# Substitutions in a minibinder against a tRNA methyltransferase

The target is tRNA (guanosine(18)-2'-O)-methyltransferase from Pseudomonadota.

Target sequence: MNTFPLCYLAVDFRTPSNVGALFRLADALGIEKIYLTGTSITPPNPKLKRLSRSTEQSVPFDYRESAVGTAADLREQGYRLICLEIGVDSIELDALEIRPSEKICLILGSEREGVPIELLEMADVVAHIPMRGINASMNVVTACAIASYEITRQLQGV

Starting binder: DLEELERILEPLFEFFMRGPESEQERFYRYLKRRAKRAKDPEVRKLLEKIARETEEEMKKRSQ

This is the structural model for those sequences.
């Protein structure tokens, strides 16, 4: 099965439903790998197996204690680091430009703490999804799905 | 190539349709936004089609 050169780096994903949804999303889109870092819940886990609809068996993943170390290793492997977060220097997702030759690591923070400052500072891009109205928050996997659409379509040149 | 875009959009549509209505609405609004900004008329039509299908599924579930 062909995959996009796109991986997820999840920081402190402590909610089983979010980890399960992340696996389901990665399976559906053909995401190359998930890195669960820090205090993230990881397989094997019976609750997670149910919530992911067993996609943790087909989606490559790894657990890494250090999110910063993992991001640094991926950069050395040629991955462009993109953080999905609202911040002072963040750009709108619509303005993100990706060439089909690139490899992407999408960095996702926990819902309560977001993306750690160290990762924001080392990222090549910090992007946010513009939202209308007062609601400034969006479920992290929903945001990931929308960002993944933009990234995968550009990796395909469409 | 619209075929490639559709292959990306279909799994996303299925993912959102299995999720809560509030997340479906965010997907719908995002598709409408992208459709308005699409330079290629065929891409615009595809995004509007998926947005309509998303809205139609949301209405069925509220019944």

All structures and binding outcomes here are computed predictions, not measurements.

## 1. R37W

Given R37W, the binder was predicted to bind far worse than the template, initially the starting design. Its Arg37, on helix 2, had formed salt bridges with the target's Glu92 and Asp94. The variant could not be placed reliably, but losing a positive charge beside two carboxylates is a plausible cause.

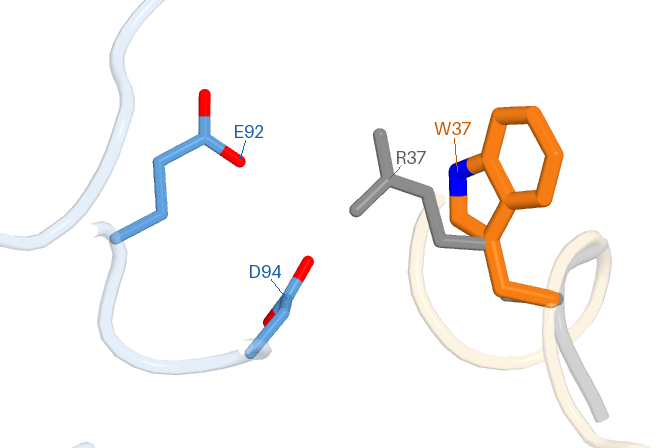
R37W laid onto the template's pose near Glu92 and Asp94, with the old side chain gray, the new one orange and target residues blue. Each close-up shows one of several predicted models, with close polar atoms joined by dashes; the discussion ignores those that don't recur across predictions.

## 2. R34Y

I read R34Y as a predicted loss for binding. Arg34, also on helix 2, had paired with the target's Asp94 and Glu150. The variant's placement was uncertain, but those salt bridges probably outweighed any repulsion from the target's nearby Arg153.

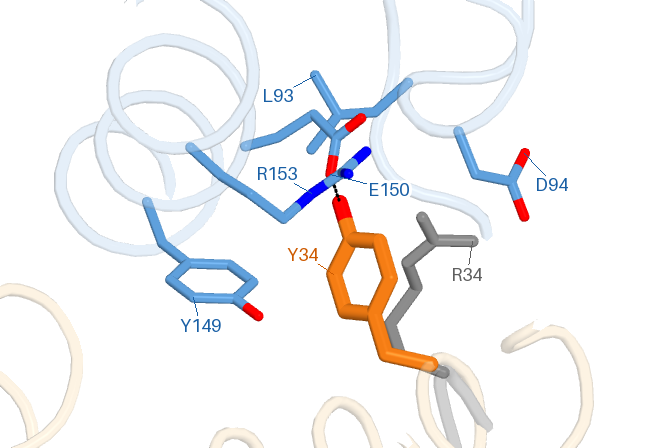
R34Y with target residues Asp94, Glu150 and Arg153.

## 3. F15L

The bottom line on F15L was much poorer predicted binding. Phe15, on helix 1, had rested against the target's Leu25 and Ala145. No dependable binding mode emerged; perhaps leucine, though hydrophobic, was too small to replace the ring.

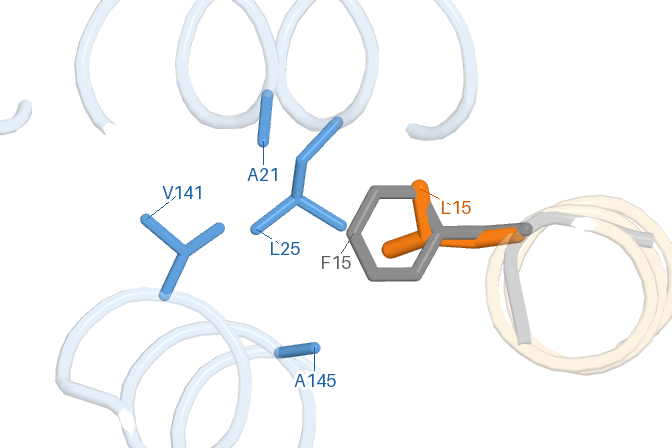
F15L laid onto the template's pose near target residues Leu25 and Ala145.

## 4. E4M

There was reason to expect binding neither stronger nor weaker with E4M. Glu4, early in helix 1, only grazed the target's Gln156 and Val158. Methionine made fuller contact with both, apparently too peripheral to matter, and was not kept.

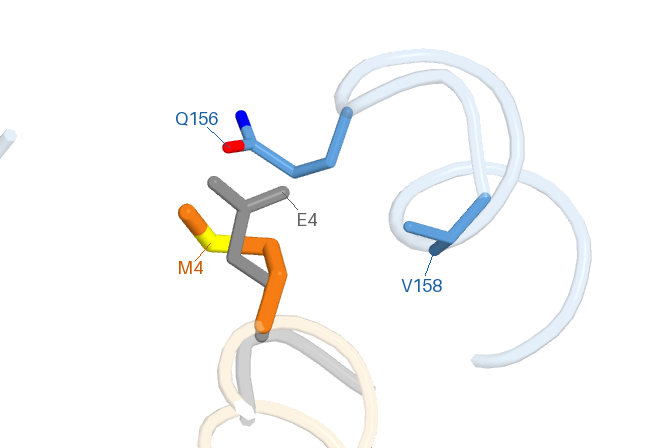
E4M with target residues Gln156 and Val158.

## 5. L9A

After L9A, the predicted affinity was lower. Leu9, on helix 1, had leaned on the target's Tyr149. The variant's position was unresolved, but a methyl group presumably could not reach far enough to cover that ring.

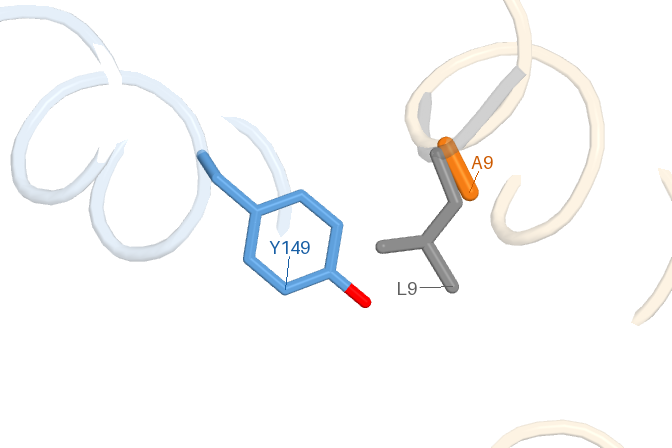
L9A with target residue Tyr149.

## 6. R61A

Set against the template, R61A roughly matched it in predicted binding. Neither arginine nor alanine at this helix 3 position touched the target consistently, and the template stayed unchanged.

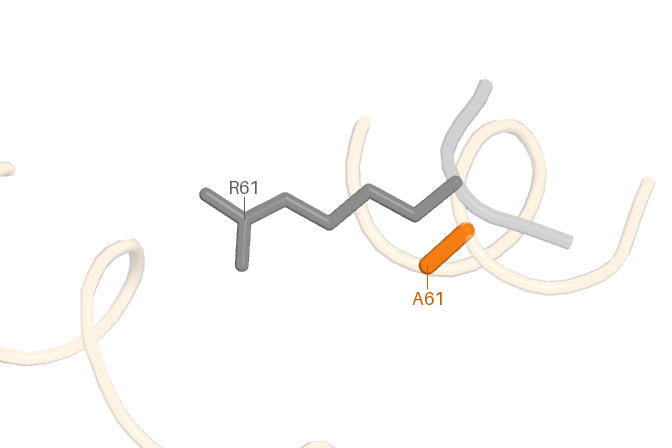
R61A, with no target residue close enough to be drawn.

## 7. D1S

With D1S, the binder was expected to bind better, and this variant became the template. Both aspartate and serine at the binder's N-terminus merely brushed the target's Val158, so the contacts do not explain the gain.

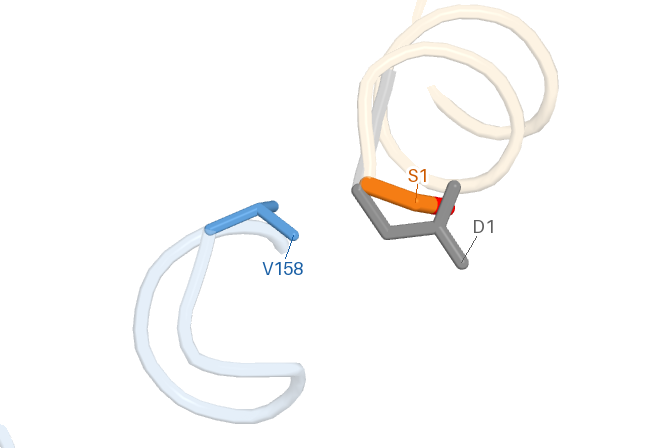
D1S with target residue Val158.

## 8. R33W

To my eye, R33W was a predicted gain, and it was carried forward. Arg33, on helix 2, had touched the target's Pro130 and formed salt bridges with Glu92 and Asp94. Tryptophan lay against Asp94, Pro130 and Met131, while the binder's Arg34 lost its hold on Asp94. Covering the nonpolar proline and methionine with a broad ring apparently more than repaid the lost ion pairs.

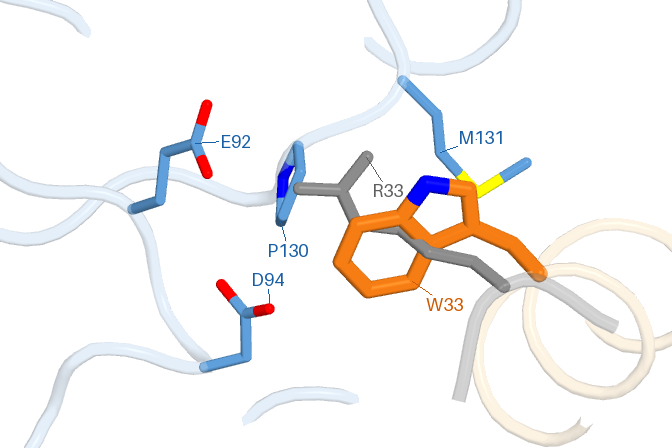
R33W with target residues Glu92, Asp94, Pro130 and Met131.

## 9. R26H

R26H came down to improved predicted binding and joined the template. Arginine and histidine at this helix 2 position both contacted the target's Met138, and the binder's Trp33 lost its contact with Met131. A compact, mostly neutral ring may suit the methionine better, but the contacts offer no clear explanation.

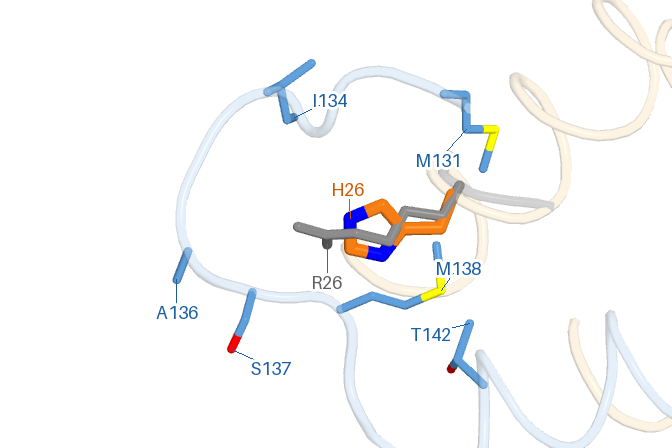
R26H with nearby target residues, including Met131 and Met138.

## 10. L5M

The models gave reason to expect weaker binding from L5M. Leu5, on helix 1, had sat against the target's Tyr149 and Arg153, whereas methionine touched Val158 instead. Leaving that pair probably cost more than was recovered by new contacts from the binder's Pro11 and Glu23 to the target's Leu29 and Asn139, respectively.

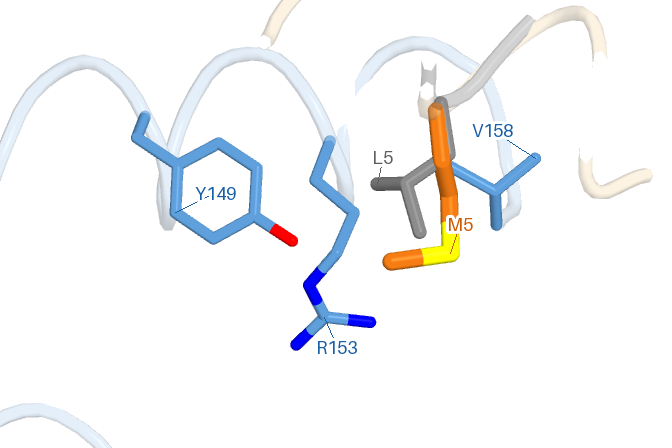
L5M with target residues Tyr149, Arg153 and Val158.

## 11. R18G

Following R18G, the computed affinity was about the same, so it was not adopted. Arg18, at the end of helix 1, had stood near the like charge of the target's Arg53. Glycine removed that pairing and hydrogen-bonded to Arg53 through its backbone, and the binder's Trp33 regained Met131, all to little apparent effect.

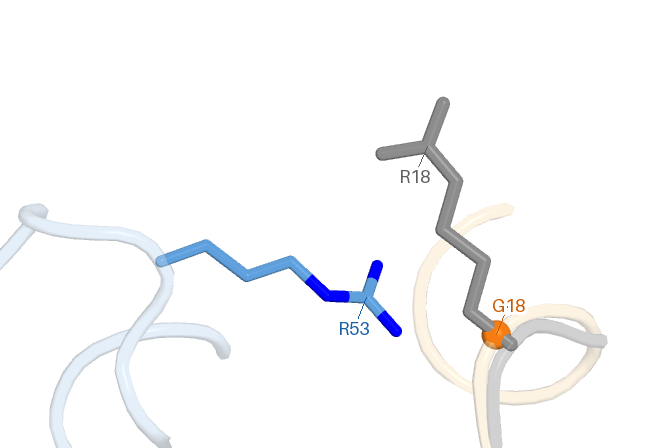
R18G with target residue Arg53.

## 12. P11F

The P11F variant underperformed the template in predicted binding. Pro11, on helix 1, had touched the target's Ala28; phenylalanine also reached Leu25 and Leu29, and several other contacts appeared along the helix. However, the binder's Ile8 lost the target's Tyr149 and Thr152, and its Glu4 lost Val158. The bulky ring may have levered the helix off more valuable contacts.

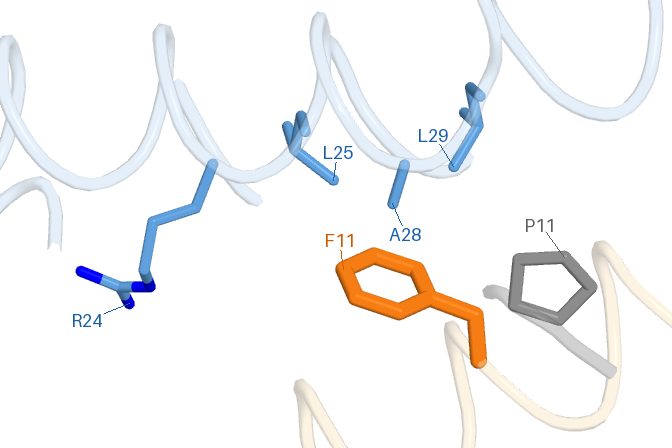
P11F with target residues Leu25, Ala28 and Leu29.

## 13. Y30L

A binder carrying Y30L was predicted to bind far worse. Tyr30, on helix 2, had contacted the target's Met131, Ile146 and Tyr149 and hydrogen-bonded to Glu150. Leucine retained only Ile146. The ring's reach and the hydroxyl may both have mattered, since they were lost together.

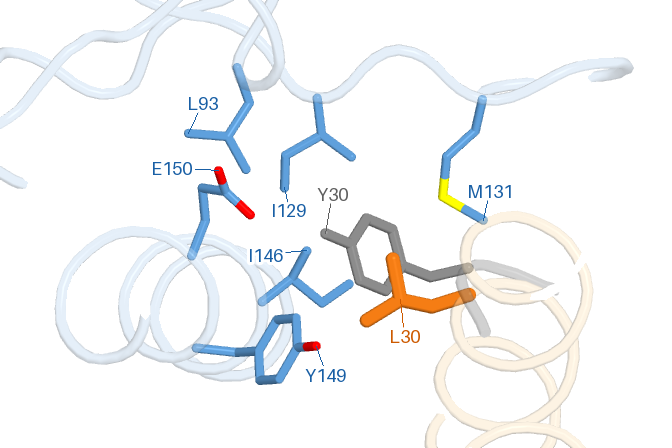
Y30L with target residues Met131, Ile146, Tyr149 and Glu150.

## 14. R18W

As I saw it, R18W was a predicted non-event, and Arg18 stayed. Tryptophan replaced the like-charge pairing by lying against the target's Arg53. Elsewhere, the binder's Trp33 picked up Met131 while its Tyr30 lost the hydrogen bond to Glu150, changes that may have offset each other.

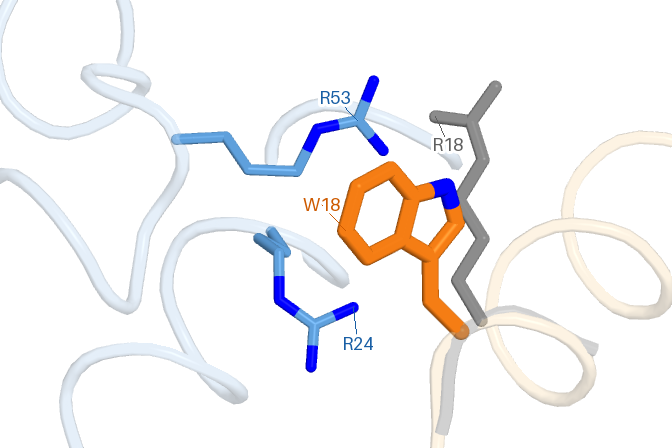
R18W with target residues Arg24 and Arg53.

## 15. I8K

For I8K, the upshot was far poorer predicted binding. Ile8, on helix 1, had nestled among the target's Phe4, Tyr149, Thr152 and Arg153. The variant found no trustworthy placement, probably because lysine brought a charge into a largely nonpolar site, and next to an arginine.

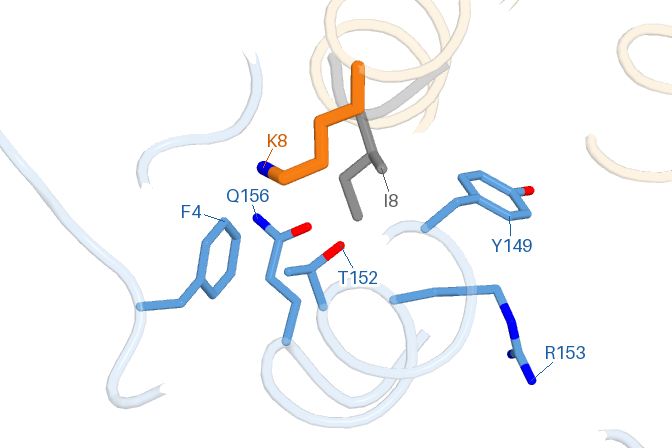
I8K with target residues Phe4, Tyr149, Thr152 and Arg153.

## 16. R18K

R18K was expected to leave binding essentially unchanged, and it was not retained. Lysine kept a positive charge near the target's Arg53 and added direct contact with it, while the binder's Trp33 again reached Met131. With glycine, tryptophan and lysine all comparable to arginine, neither size nor charge seemed important here.

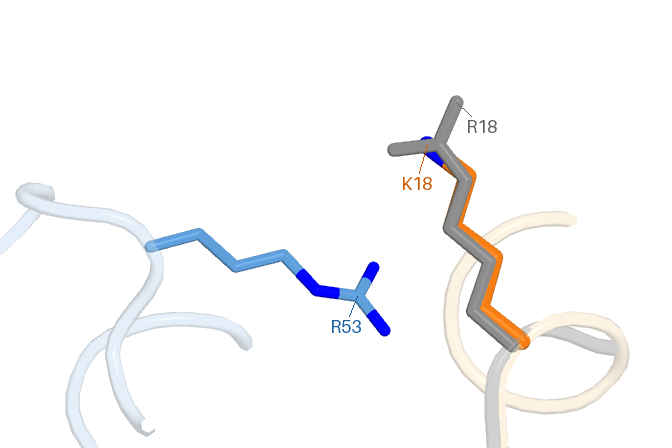
R18K with target residue Arg53.

## 17. E25D

After E25D, the modelled affinity was much the same, and the template stood. Neither acid at this helix 2 position made lasting contact with the target, so shortening the side chain presumably had little to disturb.

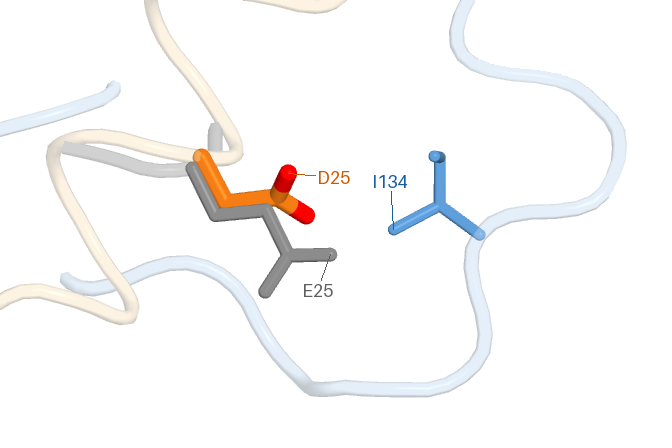
E25D with target residue Ile134.

## 18. G19E

G19E outperformed the template in predicted binding and replaced it. Gly19, in the loop between helices 1 and 2, had made no persistent contact, whereas glutamate formed a salt bridge with the target's Arg24. The binder's Glu23 also gained a hydrogen bond to the Asn139 backbone, and its Tyr30 reached Ile129. The new ion pair may have helped seat the neighbouring helix.

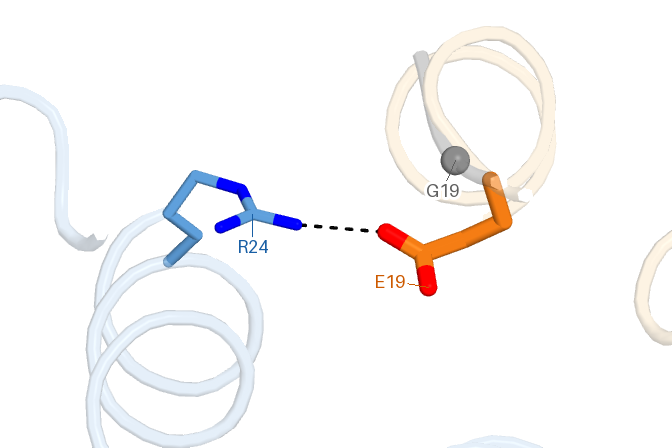
G19E with target residue Arg24.

## 19. F15L

Given F15L, the updated template was predicted to bind far worse, as the starting design had been. Phe15 had spanned the target's Ala21, Arg24, Leu25 and Ala145; leucine kept Arg24 and Leu25 and gained Ala28, but lost the other two. The binder's Glu23 let go of Asn139, while its Trp33 touched the target's Arg132 and its Arg37 came near that like charge. This suggests that the ring had helped position the whole binder.

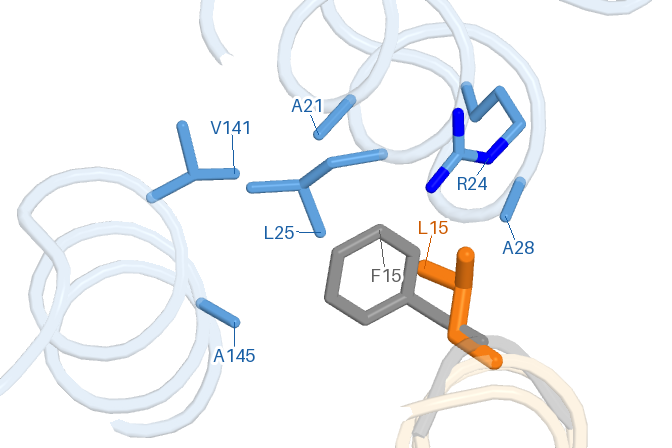
F15L with target residues Ala21, Arg24, Leu25, Ala28 and Ala145.

## The final design

The best design carried D1S/G19E/R26H/R33W. It was predicted to bind far better than the starting design, with a confidently modelled interface.

Final binder: SLEELERILEPLFEFFMREPESEQEHFYRYLKWRAKRAKDPEVRKLLEKIARETEEEMKKRSQ

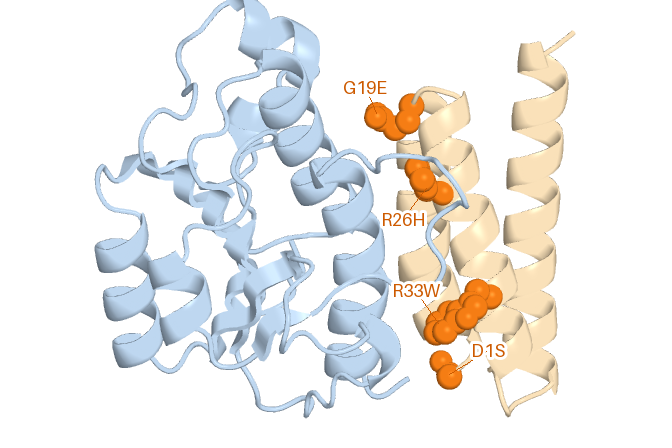
The final complex, with the target pale blue, the binder pale orange and the side chains that differ from the start as orange spheres.

## What this target wants

The predictions favor a closely fitted nonpolar face on binder helix 1. Leu5, Ile8 and Leu9 gathered around the target's Tyr149, and the binder's Phe15 covered the target's Leu25 and Ala145. The binder's Leu12 and Phe16 also lay in this face but were never varied.

On helix 2, they favor tyrosine at 30, reaching the target's Ile146, Tyr149 and Glu150, and tryptophan at 33, over Pro130 and Met131. Arginines at 34 and 37 suited the acidic patch around the target's Asp94 and Glu150, and glutamate at 19 complemented its Arg24. Histidine at 26 and serine at 1 helped for less evident reasons, while binder positions 4, 18, 25 and 61 were indifferent to the substitutions tried.

The models argue against shrinking binder positions 9, 15 or 30, putting lysine at 8, methionine at 5 or a bulky ring at 11, and exchanging the arginines at 34 or 37 for aromatics. Extra contacts alone did not ensure better predicted binding, especially when they displaced those around the target's Tyr149.